Designing a minibinder against holo-[acyl-carrier-protein] synthase

The surface covered by the binder is a largely helical patch, bordered by a loop, where aromatic and aliphatic side chains lie among arginines and a lysine. It belongs to holo-[acyl-carrier-protein] synthase from the Bacteroidota/Chlorobiota group. All structures and binding outcomes described here are computational estimates, and none has been measured.

The target sequence is MSSVYGIGVDIEEVQRFEELTGKWGTRFEERMYTKMEIEYCRGKTSPAQHFAARFAAKEAFAKAIGTGWTGAFRWRDVEVRNDDAGKPHFILHNSLEEQFGQLNVHLSLSHTRAYVTAMVVIQNSGE

The starting binder, 89 residues long, is GKVVENADEVLNEAFKLAGSDDPIEFAVALAEAIEEIAGLDVGSVEILSYDEEKEIVYIEATKGSYELPVSDKVDEEVREFLRKNLSEQ

Folding the sequences together gives this model.
Amino acid sequence: MSSVYGIGVDIEEVQRFEELTGKWGTRFEERMYTKMEIEYCRGKTSPAQHFAARFAAKEAFAKAIGTGWTGAFRWRDVEVRNDDAGKPHFILHNSLEEQFGQLNVHLSLSHTRAYVTAMVVIQNSGE
Amino acid sequence: GKVVENADEVLNEAFKLAGSDDPIEFAVALAEAIEEIAGLDVGSVEILSYDEEKEIVYIEATKGSYELPVSDKVDEEVREFLRKNLSEQ
């Protein structure tokens, strides 16, 4: 059985993302999200909910690795993608892929109209 | 890192544009203020920190590394925000 490397959880208010996207538009979106993430979120009935979910996922990941957003950690290097069944997972880029790409990273999202939560569990591989 | 022109005006404007104590919103506002005031596109701000001893805000962004000296023209409430939320101490 593989040991736990780390865990992280984050909760976000959907309204904050309505305000951020309304106030900053593409300046906010392009600094925090990949092009693929922006296209996905903008294609949904409630774009703010999906932007909030991706942000919460990135925050939960940062907590799971223990460094937060300081050091070699960039917002767009932690990309959330949905598979054909709609299940979210991470695509890691650059140094994060090099450091954590061999670990088993699990992501779960849940939401209400007002809030989104994300949970990340990272397991050491090959134990 | 490249020193950003008019850094004191940039920092004051970024704080005003952000309108909150959220360091993440400040980072977005800072990139906007740098473009508006210094005419410089830094891309996405990835890492933001404040060296309280040297009084310099450091930016790691997609287009490079940048520095904003914190002069006596930076508003006290902005100085307090930097110290409280971005200090490396």

The binder's second helix lays I24, V28 and A29 against the target, while its D22, E25, E32 and E35 pair with the target's R16, K23 and R27. Its first strand meets the target loop around G71 and R74. Mutations always refer to the binder, and each variant is compared with the baseline, the best design up to that point.

Per the model, A18L with E25D probably impairs recognition of the target severely. In the baseline, the binder's A18 backbone hydrogen-bonds to target K23, and E25 reaches target L20, K23 and W24. The variant has no reliable placement, so a shortened acid and a bulkier residue at position 18 are both possible causes.

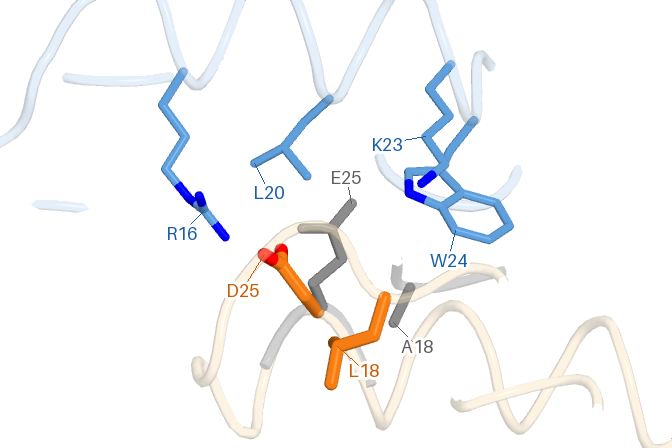
E25D and A18L laid onto the earlier pose near target L20, K23 and W24, with old side chains gray, new ones orange and target residues blue. Only one of the repeated predictions is pictured each time, with dashes for its possible hydrogen bonds; the text goes by what most predictions agree on, which may be fewer bonds.

For A18E with A29W, the probable result is a large impairment, again without a credible complex. The binder's small A29 rests against target W24, where a tryptophan may not fit, although the new charge near target K23 could also contribute.

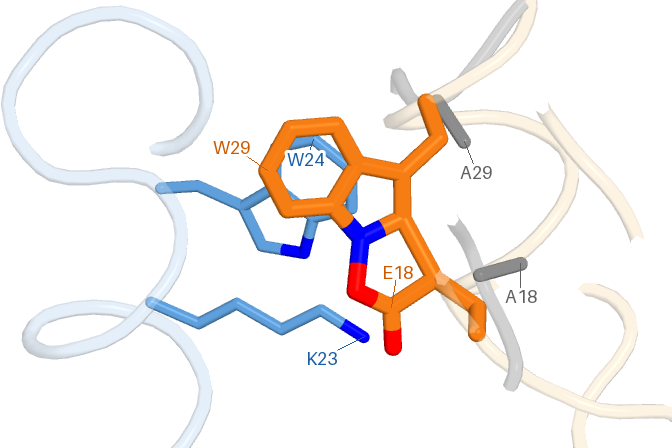
A29W and A18E laid onto the earlier pose beside target K23 and W24.

The I24T and I47R variant is predicted to keep about the same affinity, and is not retained. Binder residue 24 trades packing on target M32 and F55 for contact with F28 and a hydrogen bond to R16, while the new arginine hydrogen-bonds to the backbone of target G71. The binder shifts, gaining a salt bridge from E35 to target R31 and losing the hydrogen bond from E25 to target W24. These changes may cancel.

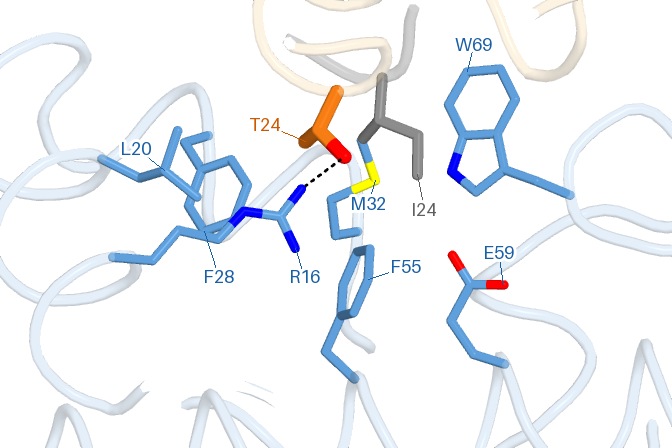
I24T among target R16, F28, M32 and F55.

With V28I and D75N present, the binder's hold is expected to tighten, and this variant becomes the baseline. Isoleucine touches the same target residues as valine, W24, R27 and F28, and its extra carbon may fill the space better. Binder position 75 makes no lasting contact before or after, but its contribution cannot be separated.

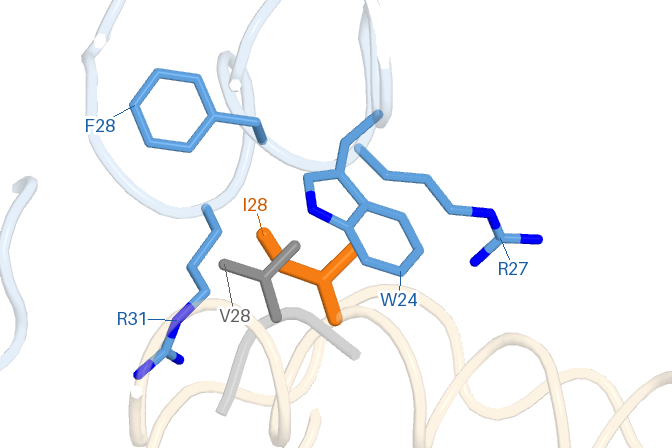
V28I against target W24, R27 and F28.

Set against the baseline, E35W with T62E is a predicted tie and is left aside. The binder's E35 gives up its salt bridge to target R27, and T62 its marginal contact with target R76. Neither replacement finds a steady partner, which suggests that these interactions are dispensable.

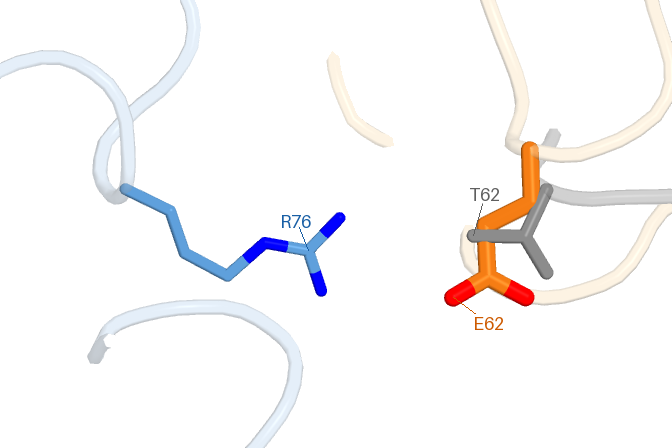
T62E near target R76.

In the model, A29G with E46F probably weakens recognition greatly, leaving no dependable binding arrangement. Glycine removes the methyl group resting on target W24 and may destabilize the helix. Phenylalanine removes an acid that, in this baseline, pairs with target R74 and R76. Either could be responsible.

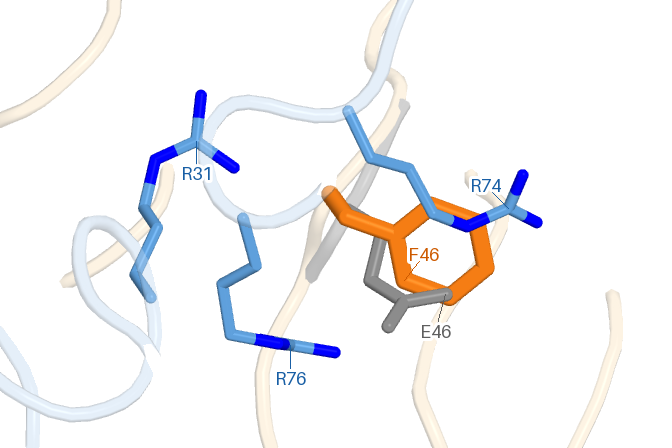
E46F laid onto the earlier pose near target R31, R74 and R76.

For I28E, a large impairment is probable. No convincing complex is obtained, presumably because burying a carboxylate against target W24 and F28 costs more than neighbouring R27 can repay.

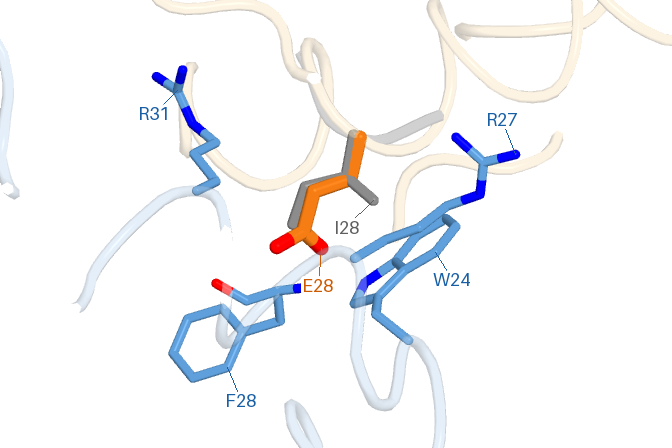
I28E laid onto the earlier pose against target W24, R27 and F28.

The E46D variant gains predicted affinity and becomes the baseline. On the binder's first strand, aspartate still lies against target R74 and pairs with R76, but loses the salt bridge to R74. The contacts do not explain the gain, though a shorter acid may have less flexibility to surrender on binding.

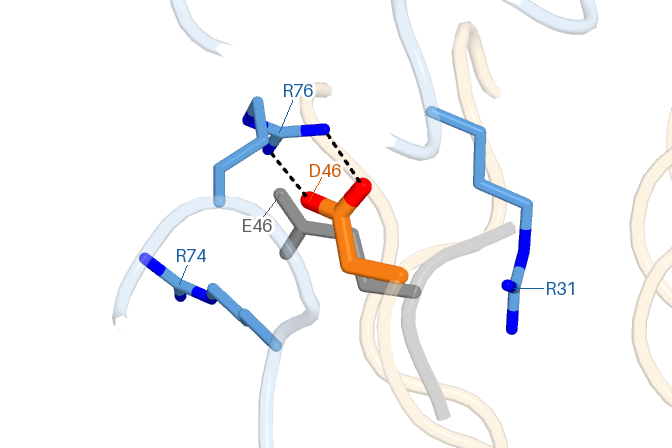
D46, from the E46D mutation, near target R31, R74 and R76.

Given A27L and T62S, the binder's hold is expected to loosen. Its A27 lies against target R31, whereas leucine only grazes target W75, and serine loses the faint contact with target R76. Binder D46 gains interactions with W75, but I24 leaves target M32, I28 leaves target R27, and V45 loses its backbone hydrogen bond to R31. The larger leucine may be displacing the helix, although it is not tested alone.

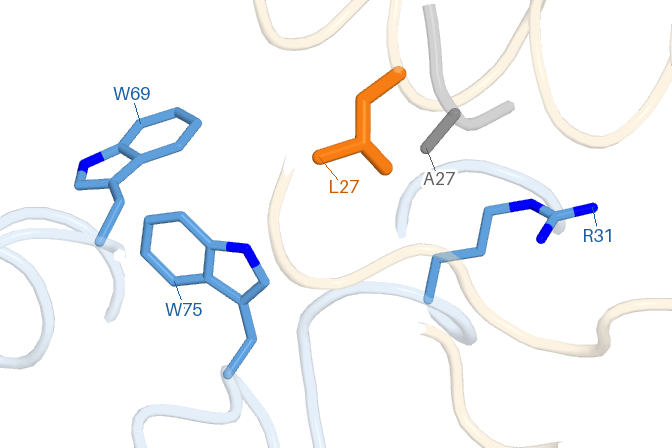
A27L near target R31, W69 and W75.

Between E32V and the baseline, the predicted advantage goes to the variant, which is carried forward. The glutamate, on the second helix, touches target W24 and forms a salt bridge with target R27. Valine retains only packing on R27, and binder I47 loses contact with target A72. These losses do not account for an improvement, but a compact nonpolar group may suit the arginine's hydrocarbon stem and is easier to remove from water.

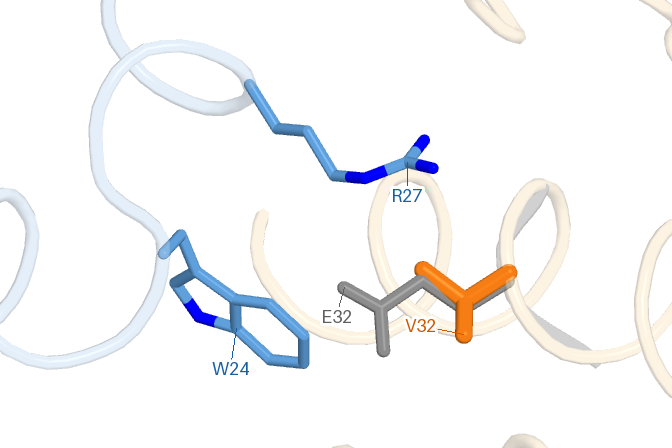
E32V beside target W24 and R27.

According to the model, D22R with S44N probably impairs recognition severely, and the binder cannot be placed with confidence. D22R turns the salt-bridge partner of target R16 into a like charge, while S44N alters a loop residue that only brushes target R31 and R76.

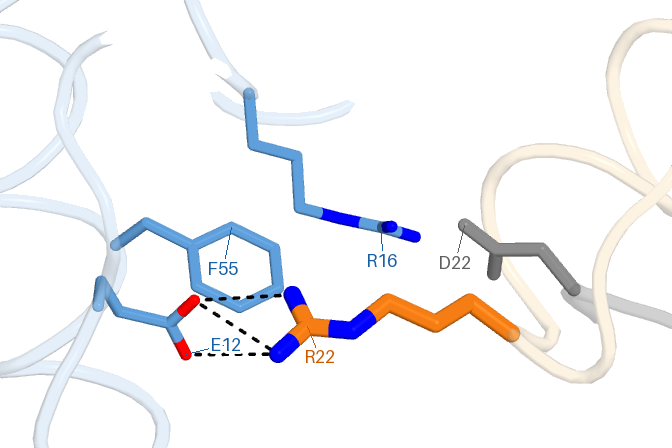
D22R near target E12, R16 and F55.

For S44N alone, the probable result is no real change, and the baseline stands. Asparagine settles against target R31, binder L17 gains a backbone hydrogen bond to target K23, and binder I47 regains target A72, without net benefit. This tolerance points to D22R as the cause of the preceding loss, plausibly through repulsion from R16.

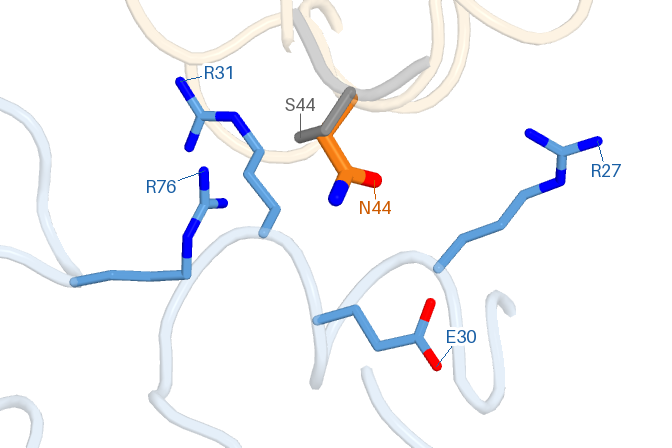
S44N near target E30, R31 and R76.

The D22Y and I24R variant is predicted to lose much of its affinity, with no reliable complex. It removes the acid facing target R16 and introduces a charge where isoleucine lies among target F28, M32 and F55. Both changes look unfavorable, and their effects cannot be separated.

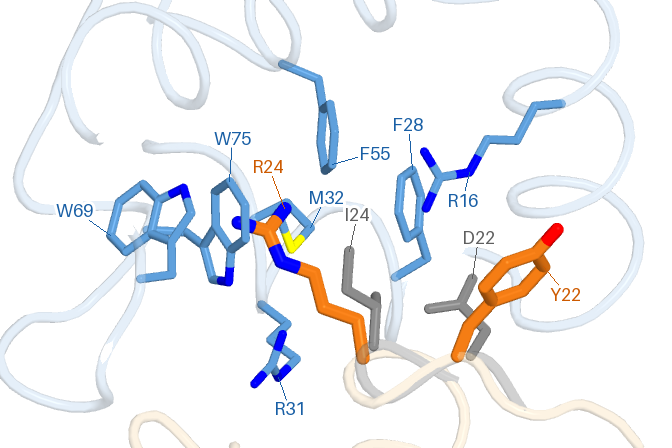
I24R and D22Y laid onto the earlier pose near target R16, F28, M32 and F55.

With S44V and N85K in place, the hold is expected to tighten, and both enter the baseline. Valine replaces serine's glancing contacts with packing against target E30 and R31, perhaps using their nonpolar stems better than serine or asparagine can. Position 85, on the binder's third helix, has no steady target contact, though an indirect effect remains possible.

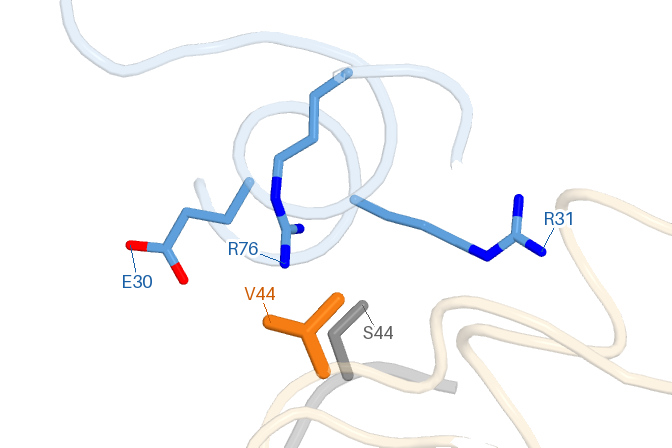
S44V beside target E30, R31 and R76.

Comparing L17V plus I28V with the baseline gives a large predicted advantage to the baseline. Binder residue 17 exchanges a backbone hydrogen bond to target K23 for packing on target W24. Residue 28 keeps target W24 and R27 but no longer reaches F28. This fits a preference for isoleucine, although valine does reach F28 in the starting design and L17V may share the blame.

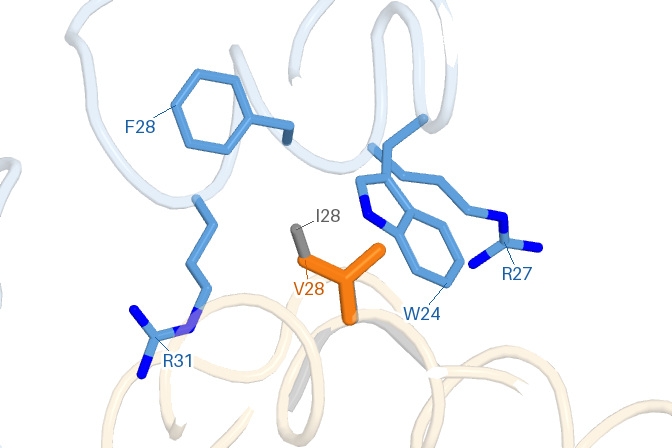
I28V against target W24, R27 and F28.

As modelled, E25D alone probably impairs recognition. Aspartate keeps the hydrogen bond to target W24 but loses the salt bridge to K23 and the packing on L20 and W24, and binder D46 loses a backbone hydrogen bond to target R31. Glutamate's extra methylene appears to supply the necessary reach. The loss is milder than when paired with A18L, though the baselines differ.

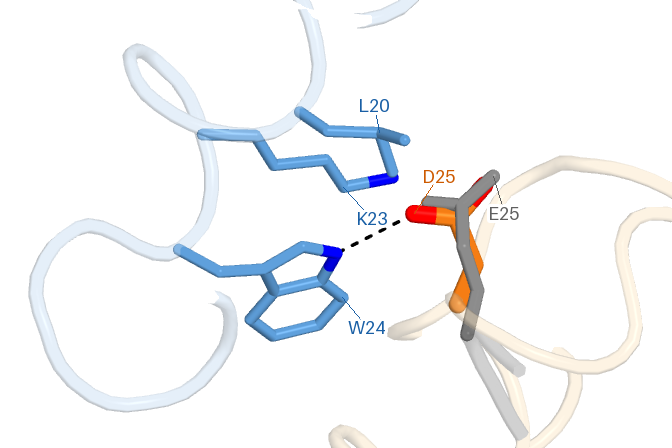
E25D near target L20, K23 and W24.

For I28T, the probable result is a large impairment. Threonine still touches target W24 and R27 but loses F28, and the backbone hydrogen bond from binder D46 to target R31 disappears. A shorter, more polar side chain seems poorly suited to this aromatic site.

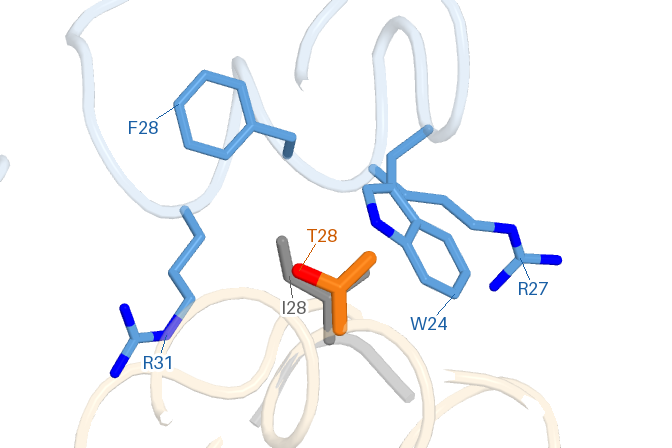
I28T against target W24, R27 and F28.

The best design overall carries V28I, E32V, S44V, E46D, D75N and N85K. It has a confidently modelled interface and is predicted to bind far better than the start.

Its sequence is GKVVENADEVLNEAFKLAGSDDPIEFAIALAVAIEEIAGLDVGVVDILSYDEEKEIVYIEATKGSYELPVSDKVNEEVREFLRKKLSEQ

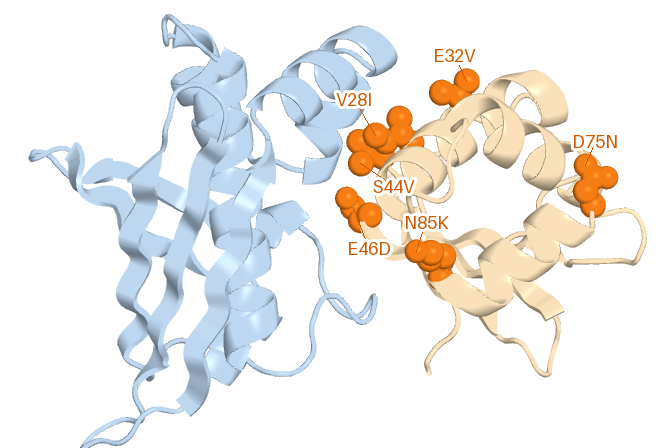
The final complex, with the target pale blue, the binder pale orange and the side chains that differ from the start as orange spheres.

The predictions favor a binder whose second helix presents a nonpolar core flanked by acids. The clearest preference is for isoleucine at binder position 28, against target W24, R27 and F28, and glutamate and threonine should be avoided there. Binder I24 lies among target F28, M32, F55 and W75, although threonine is tolerated alongside I47R. Alanine is the safest choice at binder positions 18, 27 and 29, with the caveat that replacements are tested only in pairs.

Around this core, the predictions favor an acid at binder position 22 facing target R16, with no positive charge there, and a full-length glutamate at 25 to reach target K23 and W24. The shorter aspartate is preferred at 46, beside target R74 and R76, while the backbones of binder residues 45 and 46 hold target R31. Not every arginine calls for an acid, however. Valine is favored at binder position 32 against target R27, and probably at 44 against target E30 and R31, and the salt bridge from binder E35 appears optional.